A binder to this site on the MoaD/ThiS family protein of a Candidatus Bathyarchaeota archaeon faces a mixed chemical problem. Nonpolar side chains lie exposed across strands and loops, interspersed with threonines and bordered by polar and basic residues, so a partner must cover hydrophobic surface while accommodating groups that would otherwise hydrogen-bond to water.

Target sequence: MKIKVVYLGVVRHKVGKKEEEYELAEGSLVRDLLSRIVEAHGELKGIINGEGESPVDPTLIATLNNSIINLNSGSKIKLRNGDVLTLMTVIGGG

Starting design, a 65-residue minibinder: SEEKIKEVKELTRQMGIVTRDIDRIIEEAGEPSKEDLEDIDEDSDMYAHLHRVLKKIVGELIAAQ

Folding the sequences together gives this model.
């Protein structure tokens, strides 16, 4: 199945792309997609998948098909073909 | 629901940050450069996404009436 990931704000600048498409096995979960994203973009590891005791970046807004999700508690959400995950952090001021 | 109202409040706060950044770029630049206009375009993308999410939540709240 194909999943689109859209990057907005600081995340877009870290990745250097507006969006990407990932191909995942049927039945894959949000956490499986997050693992693929971190594998492709190690610079997002501290933002979307807290390391050690650090939680996910509290300024991150994550949505699945325009519905807000919590990447920790929502990690077991089952993905469907054509789903869109959006990762956004507002650009901080100067 | 209370959770959805909290989400609306957070979304509107974030939309405000985005619009203030656009205002700042215009006011500080006087005559915006191409780079300034590209920053506004990116802010516009963020605003549009936040707006879509907000409309979906509000629609769900209306439907629950």
């Amino acid at each position: 199945m194909k999943i689109k990931v859209v990057y907005l704000g600081v995340v877009r600048h870290k990745v250097g792309k507006k969006e990407e498409e990932y191909e995942l096995a049927e039945g894959s979960l949000v956490r499986d997609l997050l693992s693929r994203i971190v594998e492709a973009h190690g610079e997002l590891k501290g933002i979307i998948n807290g390391e050690g005791e650090s939680p996910v970046d509290p300024t991150l807004i994550a949505t699945l098909n325009n519905s807000i999700i919590n990447l920790n508690s929502g990690s077991k959400i089952k993905l469907r073909n054509g789903d869109v995950l959006t990762l956004m952090t507002v650009i901080g001021g100067g | 629901s209370e959770e959805k109202i909290k989400e609306v409040k957070e979304l509107t706060r974030q939309m405000g940050i985005v619009t203030r950044d656009i205002d700042r770029i215009i006011e500080e630049a006087g005559e915006p450069s191409k780079e300034d206009l590209e920053d506004i375009d990116e802010d516009s993308d963020m605003y549009a996404h936040l707006h879509r999410v907000l409309k979906k939540i509000v629609g769900e709240l209306i439907a629950a009436q």

All structures and binding outcomes here are predictions drawn from modeled interfaces, and none was measured.

In the starting complex, the binder's first helix placed Glu7 and Leu11 against target Ile68, and Gln14 and Ile17 against target Val90. Its second helix ran from the target's basic Arg12 and His13, across Leu8 and Met88, to the loop spanning Asn65 to Ile68. Each round made substitutions in the binder and compared the variant with the running best.

Round 1 introduced Q14L in the first helix, where the glutamine had rested against target Ile61 and Val90. Predicted binding was stronger, and the substitution was carried forward. Leucine kept both partners, probably suiting their hydrocarbon side chains better than a polar amide had.

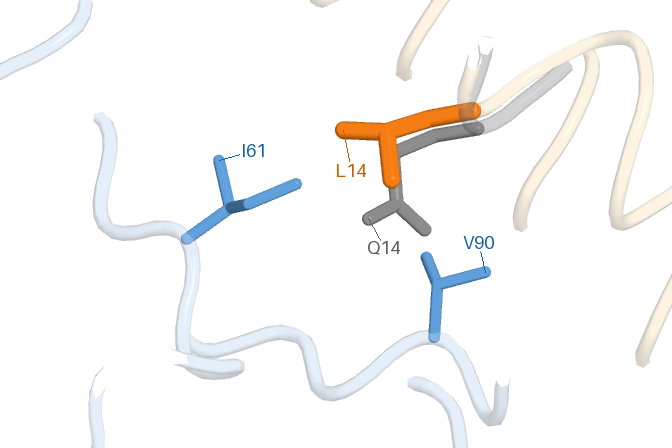
Q14L beside target Ile61 and Val90, with the old side chain in gray, the new one in orange and target residues in blue. The close-ups each come from a single predicted structure, whose polar contacts are dashed; the discussion ignores those that don't recur across predictions.

Round 2 tested V53S in the second helix, replacing a valine seated on target Asn66 and Ile68. The variant was a far poorer predicted binder. Serine only grazed target Thr63, Asn66 and Ile68, and binder Glu7, Leu14 and Glu42 each lost packing. The valine's nonpolar bulk may have steadied much of the interface.

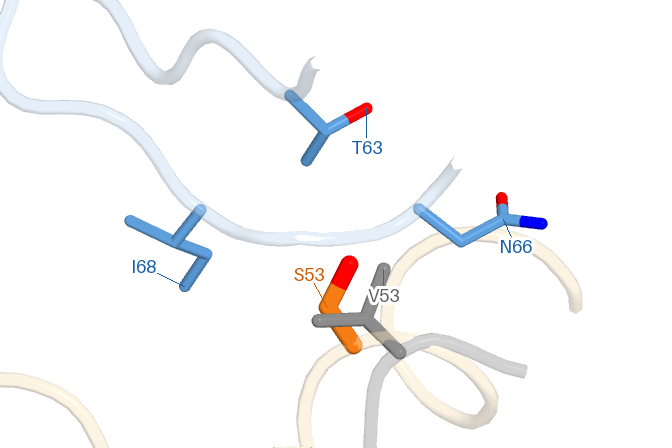
V53S with target Thr63, Asn66 and Ile68.

Round 3 combined V18L and D45W. Binder Val18 had scarcely reached target Val90, while Asp45 had formed a salt bridge with target Arg12. The pair underperformed in silico. Leucine packed against Val90, but tryptophan merely brushed target Leu8, and binder Glu42 and His49 lost packing. Giving up an ion pair for a poorly seated ring was a plausible cost, although neither substitution was tested alone.

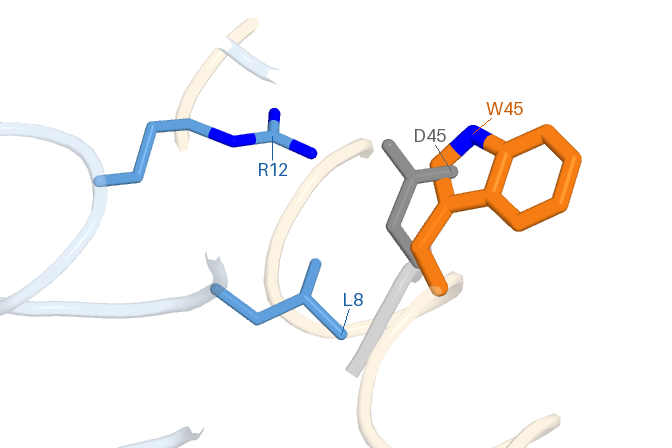
D45W with target Leu8 and Arg12.

In round 4, L50I and V53H altered second-helix residues that had lain against target Met88 and against target Asn66 and Ile68, respectively. Predicted binding was much weaker, and the binder could not be placed reliably. Either branching near the backbone at position 50 or a polar ring at 53 could have spoiled the fit.

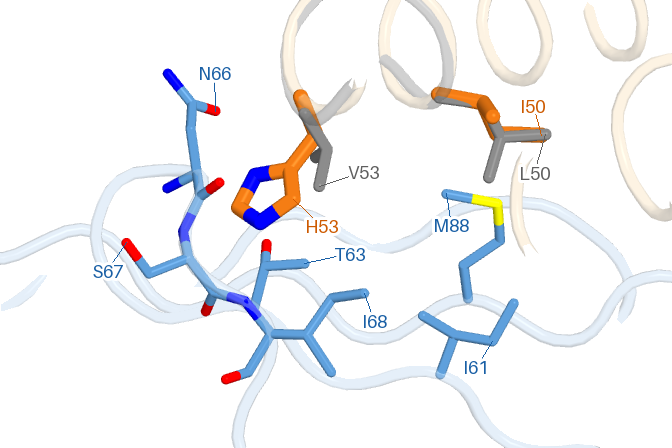
L50I and V53H overlaid on the earlier pose, near target Asn66, Ile68 and Met88.

Round 5 made V18T alone, at the first-helix valine that only skimmed target Val90. This variant underperformed severely in silico and yielded no dependable complex. So faint a contact did not explain the loss. Threonine matches valine in shape but carries a hydroxyl, which may have disturbed the binder's own packing.

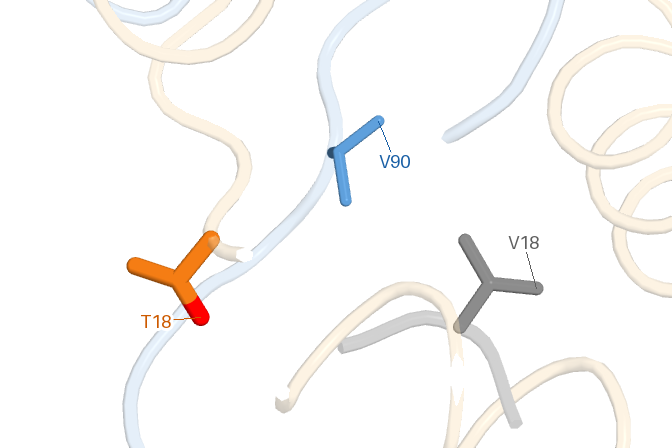
V18T superimposed on the earlier pose beside target Val90.

Round 6 tried V53K at the valine lying on target Asn66 and Ile68. The result was a much poorer predicted binder, with no well-defined placement. A long, charged side chain was presumably hard to house where a compact nonpolar one had fitted.

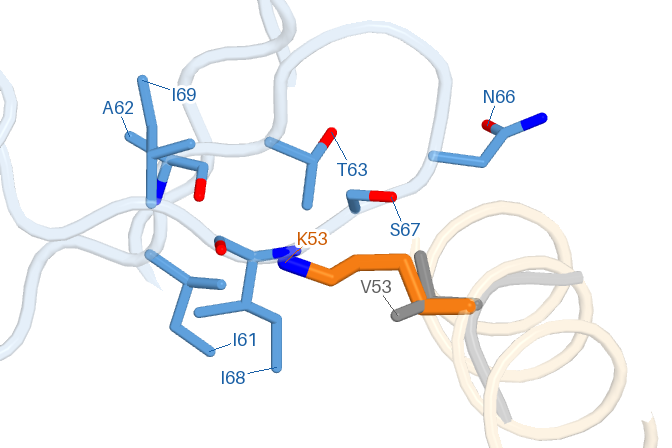
V53K laid onto the earlier pose, near target Thr63, Asn66 and Ile68.

Round 7 paired E7D with E60I. Binder Glu7 had leaned on target Ile68, and Glu60, late in the second helix, had just reached target Ser67. Predicted binding was far weaker, and the arrangement of the complex became uncertain. Aspartate may have been too short to reach Ile68, or isoleucine ill suited to a polar edge.

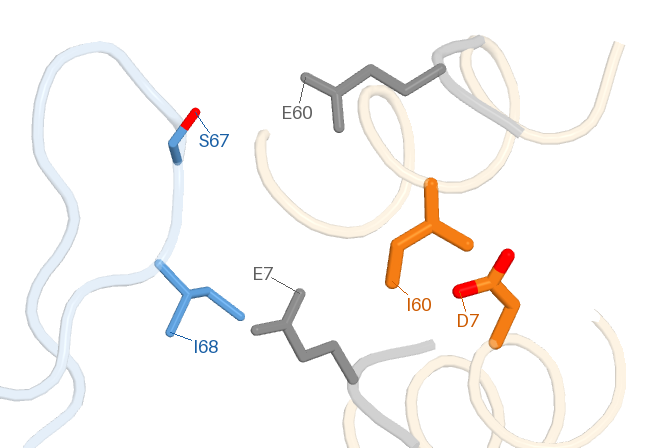
E7D and E60I overlaid on the earlier pose, with target Ser67 and Ile68.

Round 8 brought together L14R and H49Y. Binder Leu14 had covered target Ile61 and Val90, while His49 had nestled among target Leu8, Thr63, Thr86 and Met88 and hydrogen-bonded to Thr63. In silico, the variant underperformed by a wide margin. No reliable geometry emerged, perhaps because tyrosine crowded the histidine's site, though arginine could also have contributed.

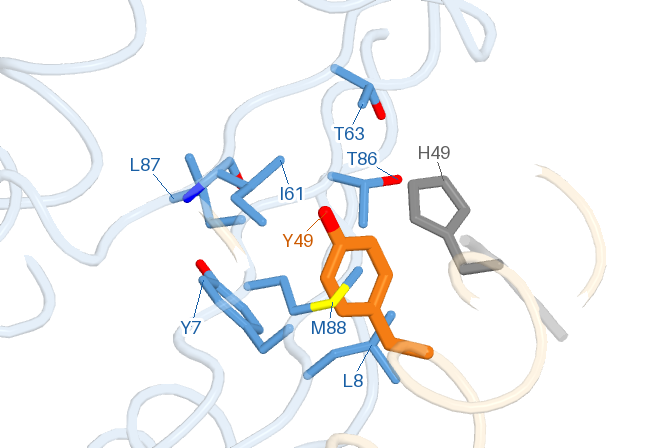
H49Y laid onto the earlier pose, among target Leu8, Thr63, Thr86 and Met88.

Round 9 applied E42N and M46D to the second helix. Binder Glu42 had formed a salt bridge with target Arg12 and had packed against and hydrogen-bonded to His13; Met46 had covered target Leu8, Gly9 and Met88. Predicted binding was weaker. Asn42 rested on Arg12, while Asp46 still touched Met88, hydrogen-bonded to the Gly9 backbone and paired with Arg12. Binder Asp45 switched its salt bridge from Arg12 to target Lys18. The new polar contacts apparently did not repay what was lost, including the cover over Leu8.

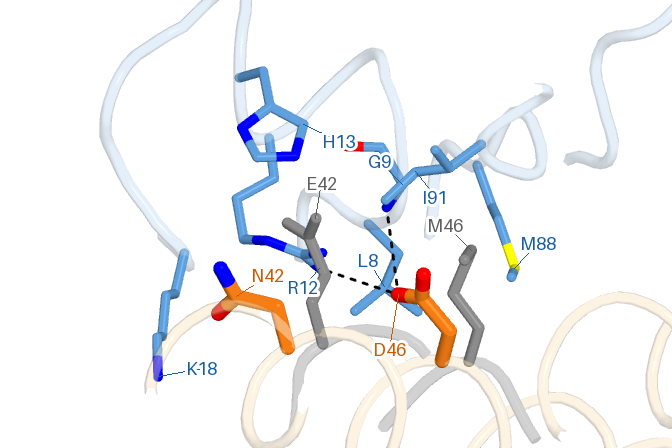
E42N and M46D with target Leu8, Gly9, Arg12, His13, Lys18 and Met88.

Round 10 examined L11Y with K56N. Binder Leu11 had touched target Ile68, and Lys56 had lain along target Asn66, hydrogen-bonding to Ser67 and the Asn65 backbone. This was a far poorer predicted binder. Tyrosine still met Ile68 and binder Met46 gained target Val90, but asparagine only hydrogen-bonded to the Asn66 backbone. Losing lysine's reach along the loop was a likely cause, though not an isolated one.

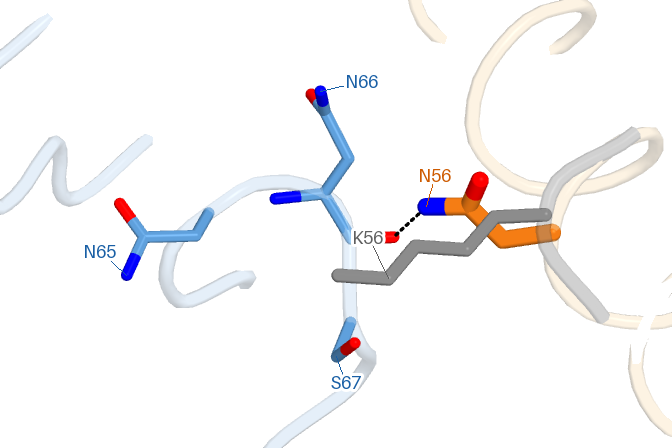
K56N with target Asn65, Asn66 and Ser67.

In round 11, V53I added one carbon to the side chain facing target Asn66 and Ile68. The variant underperformed in silico, leaving the Q14L design as the running best. Isoleucine kept Ile68 but exchanged Asn66 for target Thr63, and binder Glu7 lost its contact with Ile68. The position seemed sensitive to size as well as polarity.

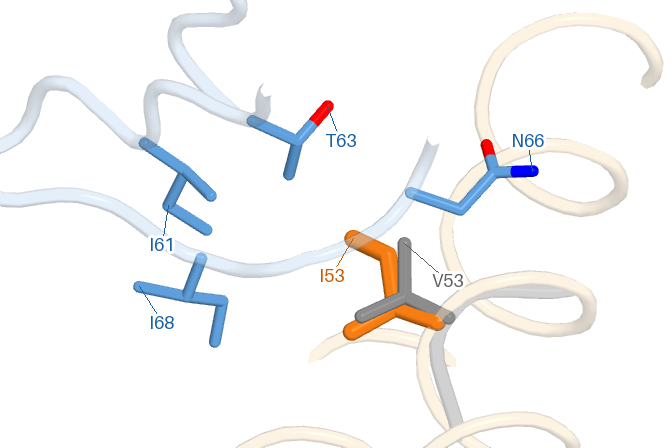
V53I with target Ile61, Thr63, Asn66 and Ile68.

Round 12 joined E42D and R52K. Binder Glu42 had engaged target Arg12 and His13, whereas Arg52 had hardly touched target Asn66. The variant was a better predicted binder, and both substitutions were kept. Asp42 gave up His13 but retained the Arg12 salt bridge, packed against that residue and hydrogen-bonded to the target Gly9 backbone. Lys52 remained peripheral. Binder Asp41 gained a salt bridge to target Lys18, and Met46 and His49 reached target Val90 and Asn66, respectively. The shorter side chain at 42 may have let the helix settle closer, though the credit could not be divided.

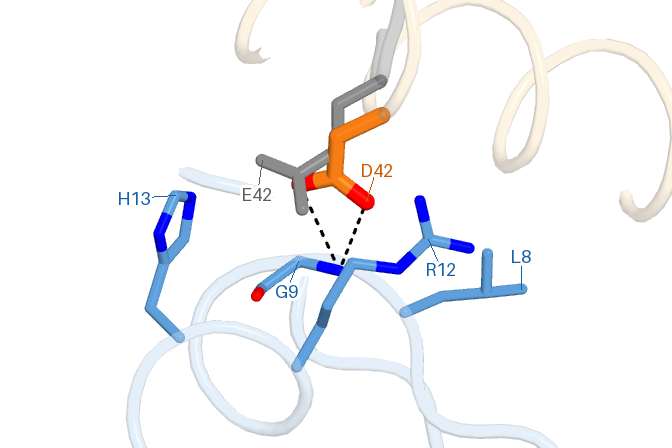
E42D with target Leu8, Gly9, Arg12 and His13.

Round 13 made H49S, removing a ring that had contacted target Leu8, Thr63, Asn66 and Thr86 and hydrogen-bonded to Thr63. Weaker predicted binding followed. Serine made only glancing contact with target Leu8, Thr86 and Met88, and binder Met46 slipped off target Gly9. Serine was probably too short to fill the space or preserve the hydrogen bond.

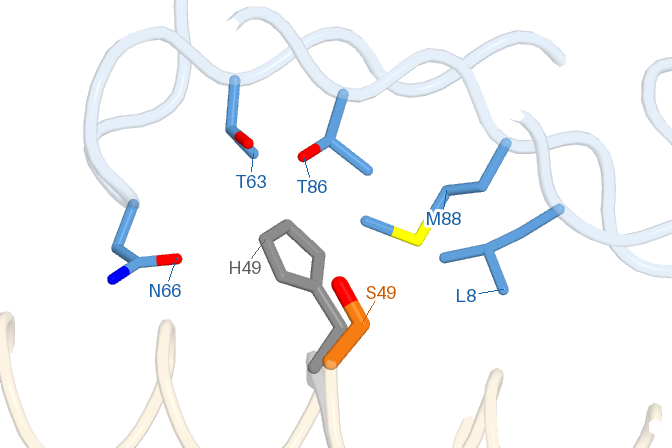
H49S with target Leu8, Thr63, Asn66, Thr86 and Met88.

Round 14 tested V18K and K56R, changing the valine at the fringe of target Val90 and the lysine that held target Asn65, Asn66 and Ser67. The variant greatly underperformed in silico, with no trustworthy bound arrangement. A charge at binder position 18 may have been disruptive, consistent with the threonine result, so arginine's own effect remained unknown.

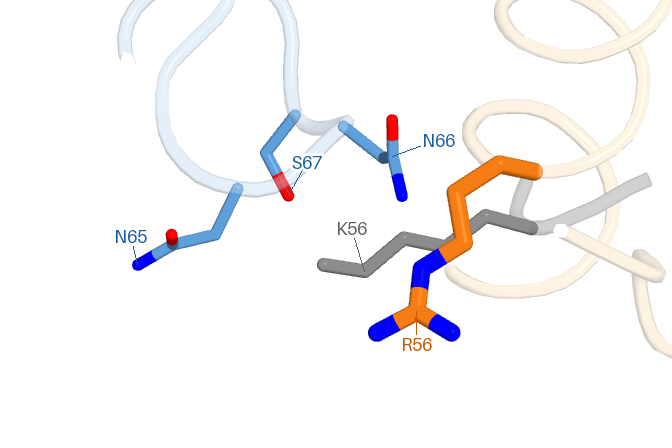
K56R superimposed on the earlier pose, with target Asn65, Asn66 and Ser67.

Round 15 combined E10M and D42N. Binder Glu10, in the first helix, had lacked a steady target contact, while Asp42 had engaged target Arg12 and the Gly9 backbone. This variant outperformed the running best in silico and replaced it. Met10 lightly brushed target Ile61 and Ile68. Asn42 lost the salt bridge but kept the backbone hydrogen bond and packed against Gly9 and Arg12, and binder Asp39 gained a hydrogen bond to target His13. A neutral amide may have eased repulsion among nearby binder aspartates, or methionine may have extended the nonpolar face.

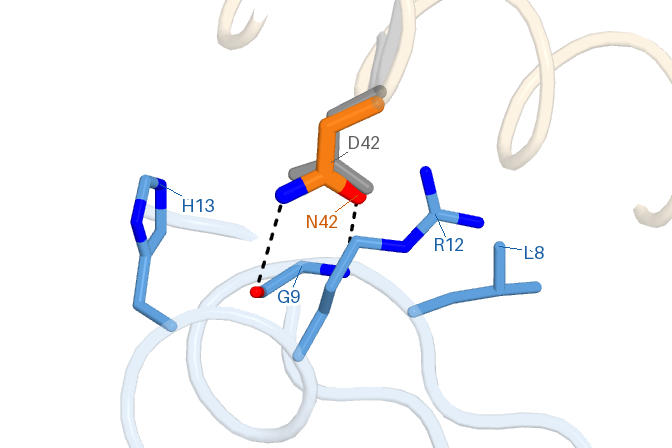
D42N with target Leu8, Gly9, Arg12 and His13.

Round 16 introduced D23I at a first-helix position with no persistent target contact. Predicted binding was essentially unchanged, and the substitution was not retained. Isoleucine likewise stayed clear of the target, which probably explained the indifference, although binder Leu11 regained packing against target Ile68.

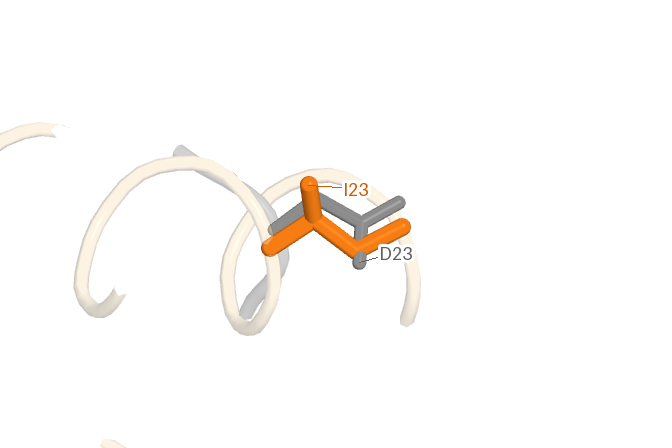
D23I, with no target residue near enough to be drawn.

Round 17 paired L14K with I17L. Both original residues had rested on target Val90, and Leu14 also on target Ile61. The variant performed comparably in silico, so the running best stood. The new residues kept the same partners; binder Leu11 gained packing with target Ile68, while Met46 lost target Leu8. Lysine's hydrocarbon stem may have stood in for leucine.

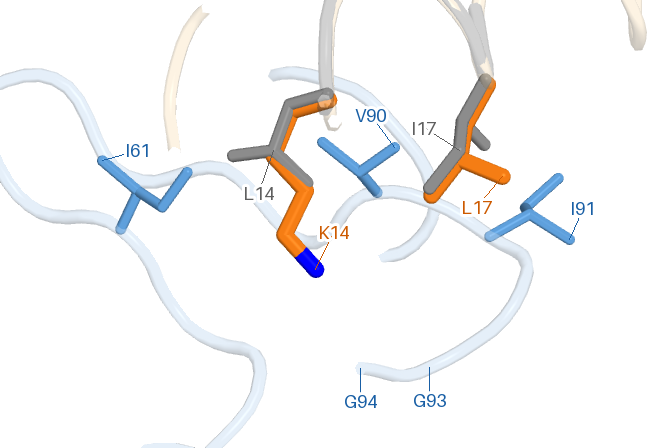
L14K and I17L near target Ile61, Val90 and Ile91.

Round 18 tried S1D with M46D. The binder's terminal Ser1 had made no steady contact, whereas Met46 had spread over target Leu8, Gly9, Met88 and Val90. Predicted binding was much weaker, and no convincing complex formed. A carboxylate on this nonpolar patch was the likelier cause, in keeping with round 9, although M46D was never tested alone.

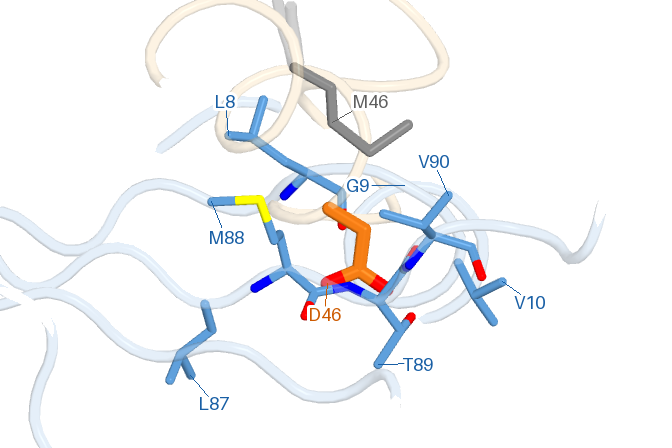
M46D overlaid on the earlier pose, near target Leu8, Gly9, Met88 and Val90.

Round 19 made L11A and L14H. Binder Leu11 by then only grazed target Ile68, and Leu14 lay against target Ile61 and Val90. The variant was a much poorer predicted binder whose position on the target was unresolved. Removing both leucines may have eroded the first helix's nonpolar face.

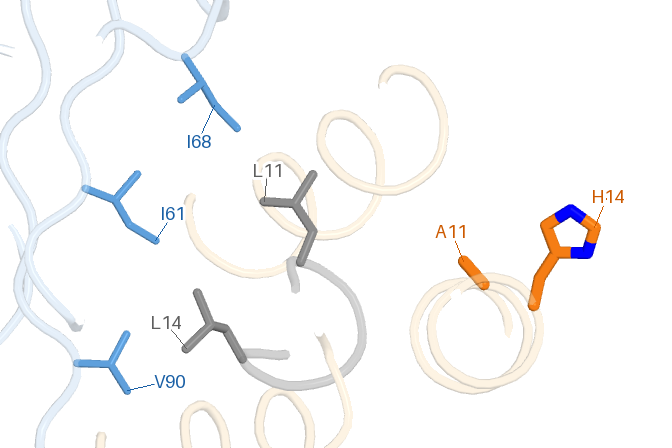
L11A and L14H laid onto the earlier pose, with target Ile61, Ile68 and Val90.

The overall best was the round 15 design, which differed from the start by E10M, Q14L, E42N and R52K. Its predicted binding was far stronger than that of the starting design, and its interface was modeled with confidence.

Final sequence: SEEKIKEVKMLTRLMGIVTRDIDRIIEEAGEPSKEDLEDIDNDSDMYAHLHKVLKKIVGELIAAQ

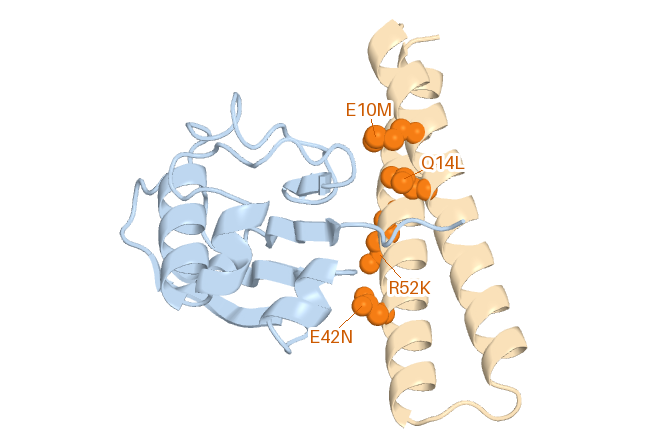
The whole final complex, with the target in pale blue, the binder in pale orange and side chains that differ from the start as orange spheres.

Taken together, the predictions favored a binder with a closely fitted nonpolar center and polar edges. In the center, binder Met46 covered target Leu8, Gly9, Met88 and Val90, with Leu50 also on Met88. Binder His49 supplied both bulk and a hydrogen bond to target Thr63, and compact Val53 suited target Asn66 and Ile68 better than any replacement tried. On the first helix, the predictions favored hydrocarbon at positions 14 and 17 over the target's Ile61 and Val90 patch, with leucine preferred to glutamine at 14, and valine at 18 despite its faint contact.

At the edges, the favored design had a short hydrogen-bonding residue at 42 for the target Gly9 backbone, aspartates at 39, 41 and 45 facing target Arg12, His13 and Lys18, and Lys56 reaching the target loop from Asn65 to Ser67. The predictions argued against polar or larger residues at binder position 53, a small one at 49 and polarity at 18. On the less direct evidence of paired substitutions, they also disfavored a negative charge at 46, a bulky aromatic at 45 and a shortened side chain at 56.